Interviewer: The target is precorrin-2 dehydrogenase from Mammaliicoccus, possibly just one domain of it: MYPIQLNLKGKHVVIIAGGKIAWRKFSKLKSEPCSIDVIAREFHEHFDTIQLTKHICLIQVDYQREHIAHADLIIIATNQPEK

The starting nanobody, numbered sequentially along its chain: DVQLVESGGGLVQAGGSLRLSCAASGFTFSDSDMYWGRQAPGKGREWVSGIKAYPNMPAYASSVKGRFTISRDNAKNTLYLQMNNLKPEDTALYYCVKVETDEYGRPSESDDDDYWGQGTQVTVSS

Co-folded model of the target and the binder:
């Protein structure tokens, strides 16, 4: 993995999947001044500690392309490489 | 201009159900991200559930997931919250909230830019 430092102020980040990998990515991003949507069918129990805000949403749906239409950054956190 | 009128609150026994409604006017409802917030006695406001305008993507606080269902009817400019299996800790004043977003759909940084209704009281007795 090649770490990239980004200025995320005012950006919208979408994380695809809700497992342990997604939790690790989310945990590193939640302190940044950005909004985050995590989109998954199921969420790992660590996400139970996260409070809903207008900036942090856990969205339990089947992923579709339009779910990322407004994302500035998309993080694919699945074990499935095609995504 | 922006008006949000909540209804459907009341007194209910634990395990019961209520359906909240929010009649919205003064803005393009179908283009707006809408939320339910609540404030329990002696506590701060908290976000309960939200639904994005496009695509319709519901989100829930972990304390209400599986029990509450948010929905919207864009033809009637109405936001709904179906609350099932109510618990005493759900007792609160429930607010309909219009979240202000920029042209890219990103929510504003300040809560002062959001519109909150007057609220409807939900009281759950044990």
């Amino acid at each position: 993995m090649y770490p990239i430092q980004l200025n995320l102020k005012g950006k919208h980040v979408v994380i695809i999947a809700g497992g342990k990998i997604a939790w690790r990515k989310f945990s590193k991003l939640k302190s940044e001044p950005c909004s985050i949507d995590v989109i998954a069918r199921e969420f790992h129990e660590h996400f139970d500690t996260i409070q809903l805000t207008k900036h942090i949403c856990l969205i339990q749906v089947d992923y579709q392309r339009e779910h990322i239409a407004h994302a500035d950054l998309i993080i694919i956190a699945t074990n499935q490489p095609e995504k | 201009d922006v008006q949000l009128v909540e209804s459907g609150g009341g007194l209910v026994q634990a395990g019961g159900s209520l359906r909240l409604s929010c009649a919205a006017s003064g803005f393009t409802f179908s283009d707006s991200d809408m939320y339910w917030g609540r404030q329990a006695p002696g506590k701060g406001r908290e976000w309960v559930s939200g639904i994005k305008a496009y695509p319709n993507m519901p989100a829930y606080a972990s304390s209400v997931k599986g029990r509450f269902t948010i929905s919207r009817d864009n033809a009637k400019n109405t936001l709904y919250l179906q609350m099932n299996n109510l618990k005493p800790e759900d007792t609160a004043l429930y607010y309909c909230v219009k979240v202000e977003t920029d042209e890219y759909g990103r929510p504003s940084e300040s809560d002062d830019d959001d519109y909150w209704g007057q609220g409807t009281q939900v009281t759950v007795s044990s």

Designer: All structures and binding effects here are computed, and only experiments could confirm them.

Interviewer: What does V99S/P107Y do to the nanobody?

Designer: Predicted binding is greatly reduced. In the baseline, CDR3's Val99 rests against target Lys54, and Pro107 against target Ser35, Lys54 and His55. The variant has no reliable pose. Serine offers less nonpolar surface and tyrosine replaces a small, rigid ring, so either could be responsible.

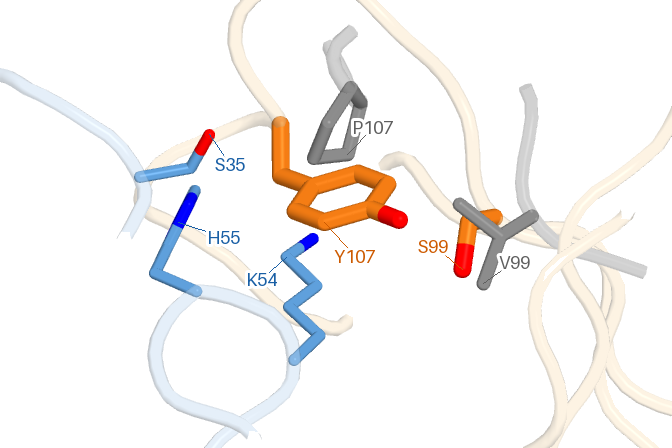
V99S/P107Y near target Ser35, Lys54 and His55, with old side chains gray, new ones orange and target residues blue. Throughout, dashed lines are the polar contacts of just the one model drawn; only those that persist from model to model count as bonds in the text.

Interviewer: And V99I/S110T?

Designer: Predicted binding is essentially unchanged. Binder Ile99 still packs against target Lys54, and Thr110 keeps CDR3's backbone hydrogen bond to it. The extra carbons seem to fit without adding anything, so the baseline stays.

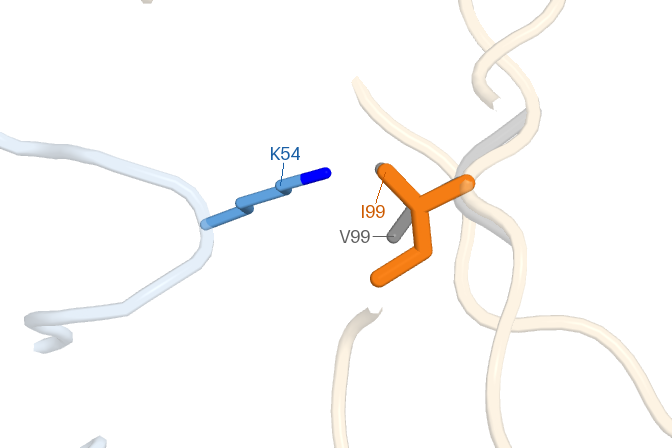
V99I beside target Lys54.

Interviewer: What about Y35N/D114L?

Designer: It comes out far behind in the prediction. Tyr35 in CDR1 lies against target Lys54 and Cys57, while Asp114 in CDR3 forms a salt bridge with that lysine. The model cannot place the variant confidently. Removing both an aromatic surface and a countercharge may leave the lysine poorly accommodated.

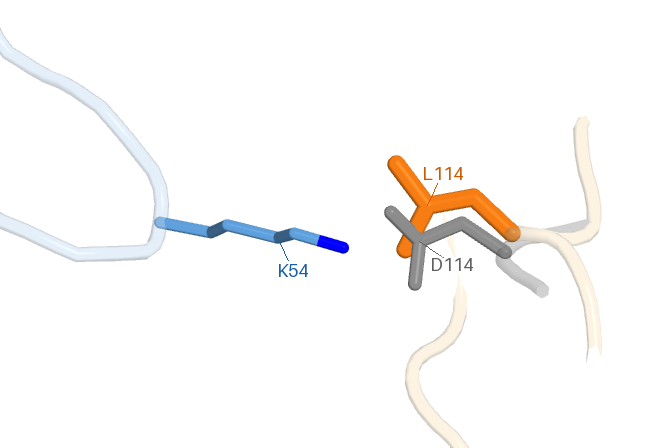
D114L beside target Lys54, overlaid on the baseline pose.

Interviewer: How does R106G/P107R fare?

Designer: Computed binding goes down sharply. Binder Arg106 normally forms a salt bridge with target Asp72, hydrogen-bonds to the Gly10 backbone and packs against Lys11 and His12. Glycine cannot supply those side-chain contacts, and losing the neighboring proline may loosen CDR3. No dependable pose emerges.

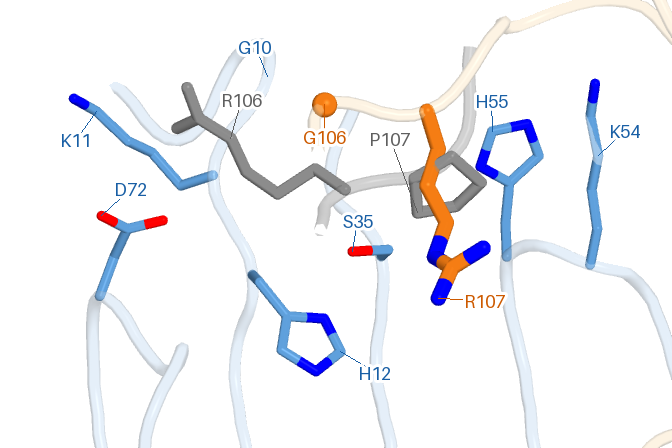
R106G/P107R overlaid on the baseline pose, near target Gly10, His12, Lys54 and Asp72.

Interviewer: And R106G/E109I?

Designer: This variant is less likely to bind, by the model. The binder again loses Arg106, along with Glu109, which only grazes target Lys9, Gly10, Lys54 and His55. Removing an acid near lysines could contribute, but the pose is too uncertain to tell.

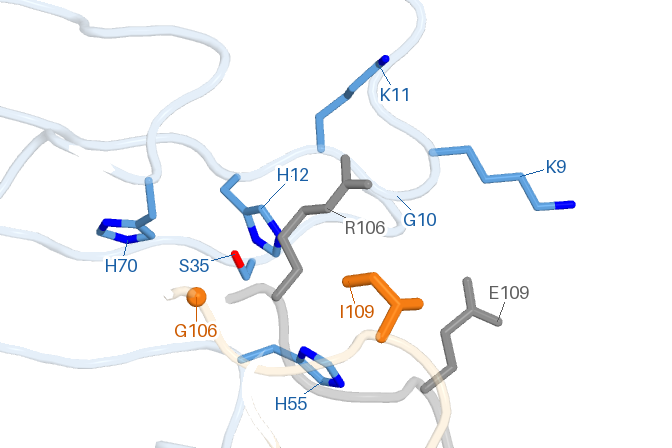
R106G/E109I near target Lys9, Gly10, His12 and His55.

Interviewer: What happens with S108H/S110F?

Designer: Predicted binding is reduced. Both CDR3 serines make backbone hydrogen bonds to target Lys54, and Ser108 adds another bond to that lysine and a backbone one to His55. The variant's placement is unresolved. Bulky rings may keep the loop from approaching closely enough.

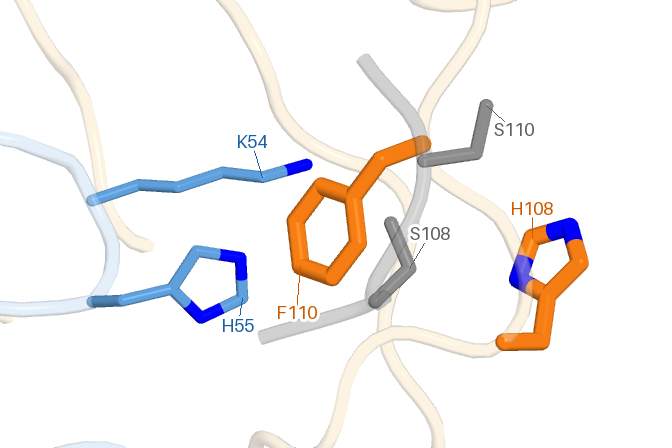
S108H/S110F overlaid on the baseline pose, beside target Lys54 and His55.

Interviewer: What does K52Y/P107Q give?

Designer: A large drop in computed binding. Lys52 in CDR2 forms a salt bridge with target Asp37, which neutral tyrosine cannot reproduce. The binder also gives up Pro107 and finds no convincing pose, so the two effects cannot be separated.

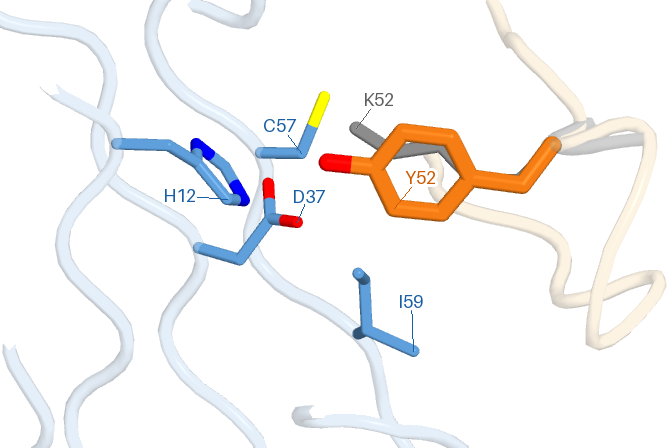
K52Y overlaid on the baseline pose, near target His12, Asp37, Cys57 and Ile59.

Interviewer: And K52Y/S110D?

Designer: It also falls far behind in the prediction, with no settled pose. The lost bridge to target Asp37 is a shared suspect, although aspartate at binder position 110 could also disturb the backbone bond to target Lys54.

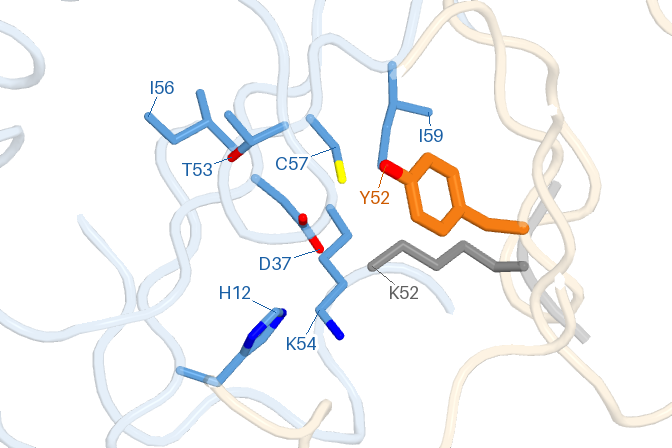
K52Y near target Asp37, Cys57 and Ile59.

Interviewer: What about R106H alone?

Designer: Computed binding goes down. Histidine is shorter than arginine and mostly neutral, so it may not replace the salt bridge to target Asp72 in this baseline. Without a trustworthy pose, that remains an inference.

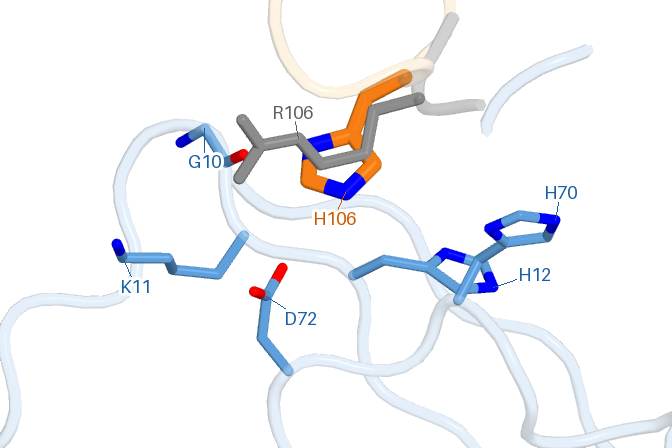
R106H near target Gly10, Lys11, His12, His70 and Asp72.

Interviewer: How does N56D/P58K do?

Designer: It comes out far ahead in the prediction and becomes the baseline. In CDR2, Asn56 has no consistent target contact, whereas Asp56 packs against target His67 and hydrogen-bonds to it. A carboxylate is a good acceptor for a histidine's ring NH. Binder Lys58, like the proline before it, only brushes the target strand around Ile59. The new bond is a plausible explanation, but replacing proline also frees the backbone, and neither substitution appears alone.

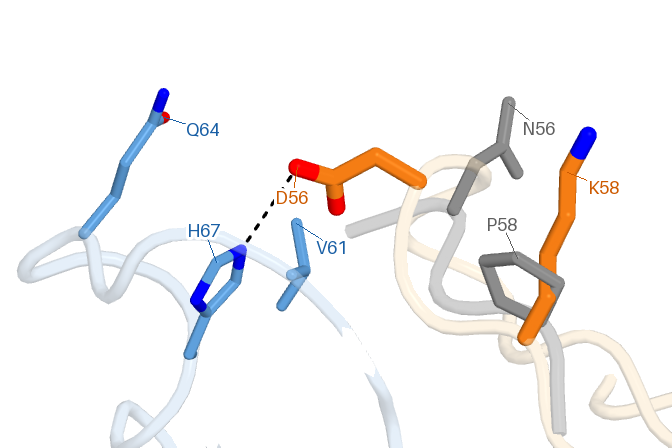
N56D/P58K near target Val61, Gln64 and His67.

Interviewer: What does M57H do from there?

Designer: Predicted binding is heavily reduced. Met57 in CDR2 nestles against target Ile59 and His67, and the histidine variant has no reliable placement. This patch probably suits a flexible, nonpolar chain better than a stiff, polar ring.

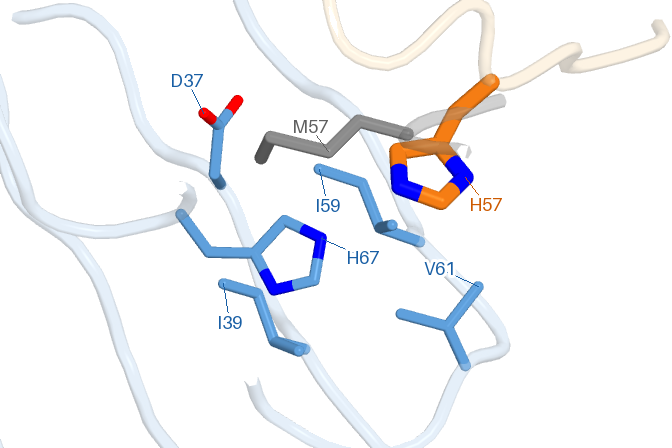
M57H near target Ile59, Val61 and His67.

Interviewer: And K52Y/K58A?

Designer: The variant is much less likely to bind, by the model, and its pose is uncertain. Binder Lys58 has little contact to lose, so suspicion again falls on the bridge from Lys52 to target Asp37, though K52Y is still not isolated.

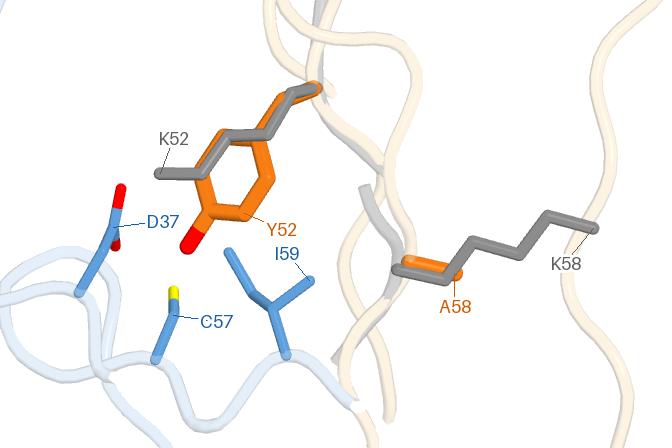
K52Y/K58A overlaid on the baseline pose, near target Asp37, Cys57 and Ile59.

Interviewer: What comes of D111S?

Designer: Computed binding stays about level. Asp111 in CDR3 forms a salt bridge with target Lys54, which serine scarcely reaches. Binder Arg106 also loses its bond to the target's Gly10 backbone. Perhaps the binder's Asp114 provides enough countercharge for the lysine. The baseline keeps Asp111.

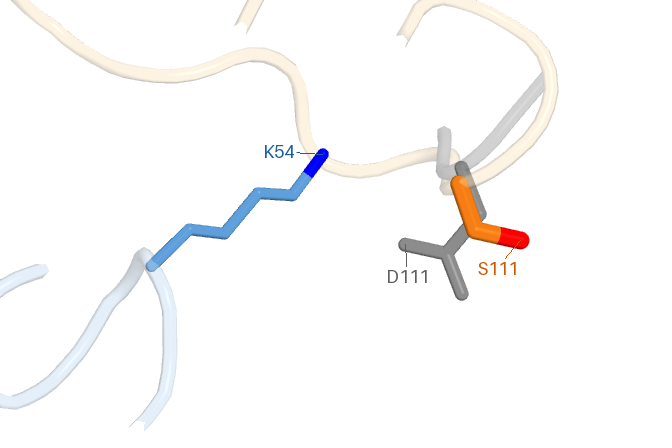
D111S beside target Lys54.

Interviewer: What about V99L/P107Q?

Designer: It lands far behind in the prediction, without a credible pose. Leucine stays nonpolar but could fit target Lys54 differently from valine. Glutamine removes the binder's Pro107, whose replacement has accompanied a large predicted loss each time.

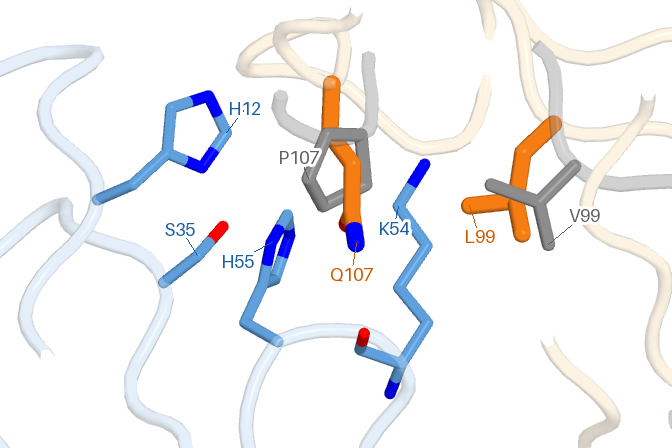
V99L/P107Q near target His12, Ser35, Lys54 and His55.

Interviewer: And P107T by itself?

Designer: Computed binding drops steeply, and the model cannot settle on a pose. Replacing this proline is therefore enough on its own. Even a small substitute fails, suggesting that the ring shapes CDR3 as well as fitting against target Ser35, Lys54 and His55.

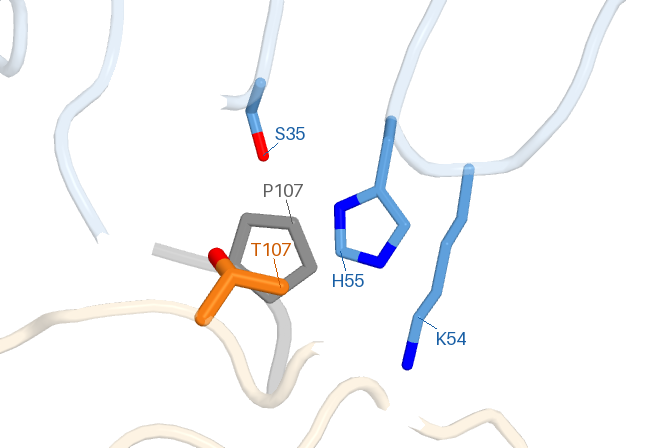
P107T beside target Ser35, Lys54 and His55.

Interviewer: What does R106H do on the present baseline?

Designer: This time predicted binding is improved, and the substitution is kept. Binder His106 still packs against target His12, trades the Asp72 salt bridge for a hydrogen bond, and bonds to the His70 backbone instead of Gly10's. Arginine's positive charge no longer sits beside target Lys11, and binder Tyr104 gains a backbone bond to target His70. The baseline differs from the earlier attempt only by N56D/P58K, so a better-anchored CDR2 may be what lets histidine make these contacts.

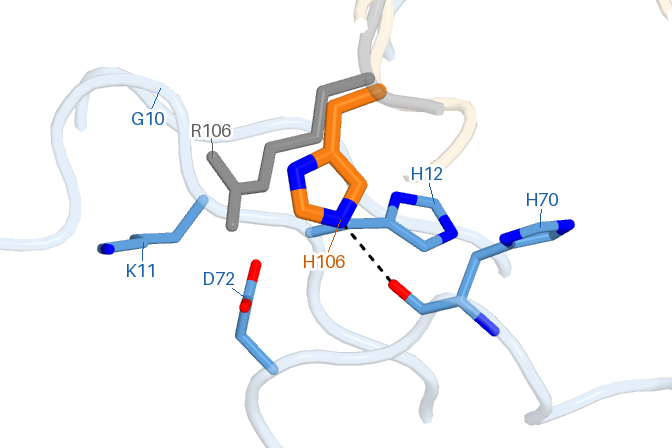
R106H near target Gly10, Lys11, His12, His70 and Asp72.

Interviewer: And Y54V/S108T?

Designer: Computed binding goes up, and both are kept. In CDR2, Tyr54 touches target Glu66 and His70, while valine touches only Glu66. Binder Thr108 preserves serine's hydrogen bonds to target Lys54 and His55, and binder Asp56 gains packing against target Val61. The smaller valine may let CDR2 settle, or threonine may stiffen CDR3; the contacts do not decide it.

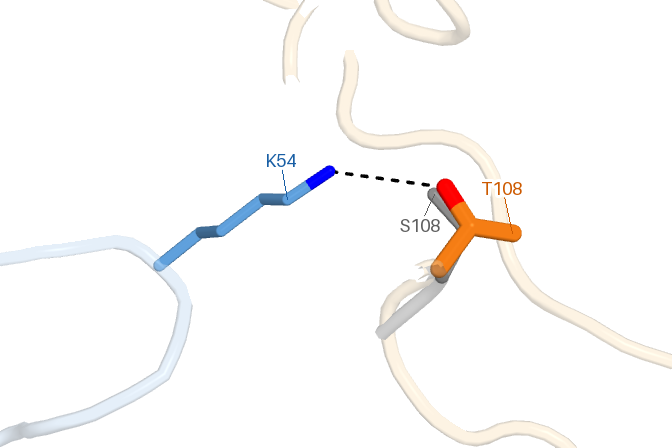
S108T beside target Lys54.

Interviewer: Which design is best overall?

Designer: The one carrying Y54V/N56D/P58K/R106H/S108T. It is far ahead of the start in the prediction, with a moderately confident interface: DVQLVESGGGLVQAGGSLRLSCAASGFTFSDSDMYWGRQAPGKGREWVSGIKAVPDMKAYASSVKGRFTISRDNAKNTLYLQMNNLKPEDTALYYCVKVETDEYGHPTESDDDDYWGQGTQVTVSS

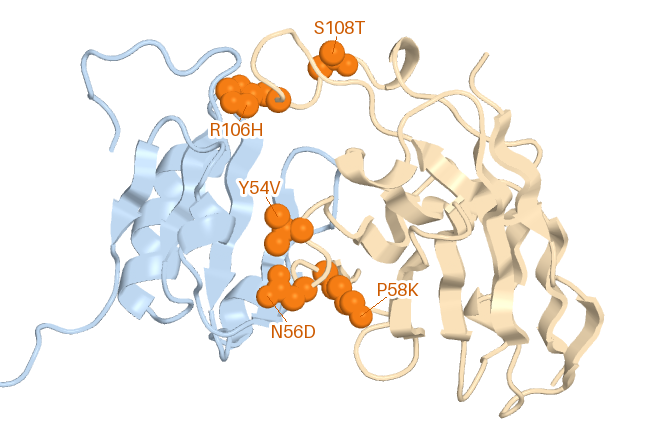
The final complex, with the target pale blue, the binder pale orange and the changed side chains as orange spheres.

Interviewer: What does this target want from a binder?

Designer: The predictions favor surrounding target Lys54. The binder does so with packing from Tyr35, Trp47, Val99 and Pro107, hydrogen bonds from small residues at 108 and 110, and salt bridges from Asp114 and the apparently dispensable Asp111. In CDR2, they favor Lys52 opposite target Asp37, nonpolar Met57 against target Ile59, and Asp56 bonding to target His67, introduced together with Lys58. With that pair present, histidine is preferred at binder position 106, beside target His70 and Asp72.

They argue most directly against replacing the binder's Pro107 or putting histidine at 57. Paired substitutions also caution against tyrosine at 52, glycine at 106, bulky rings at 108 and 110, and removing Tyr35 and Asp114 together.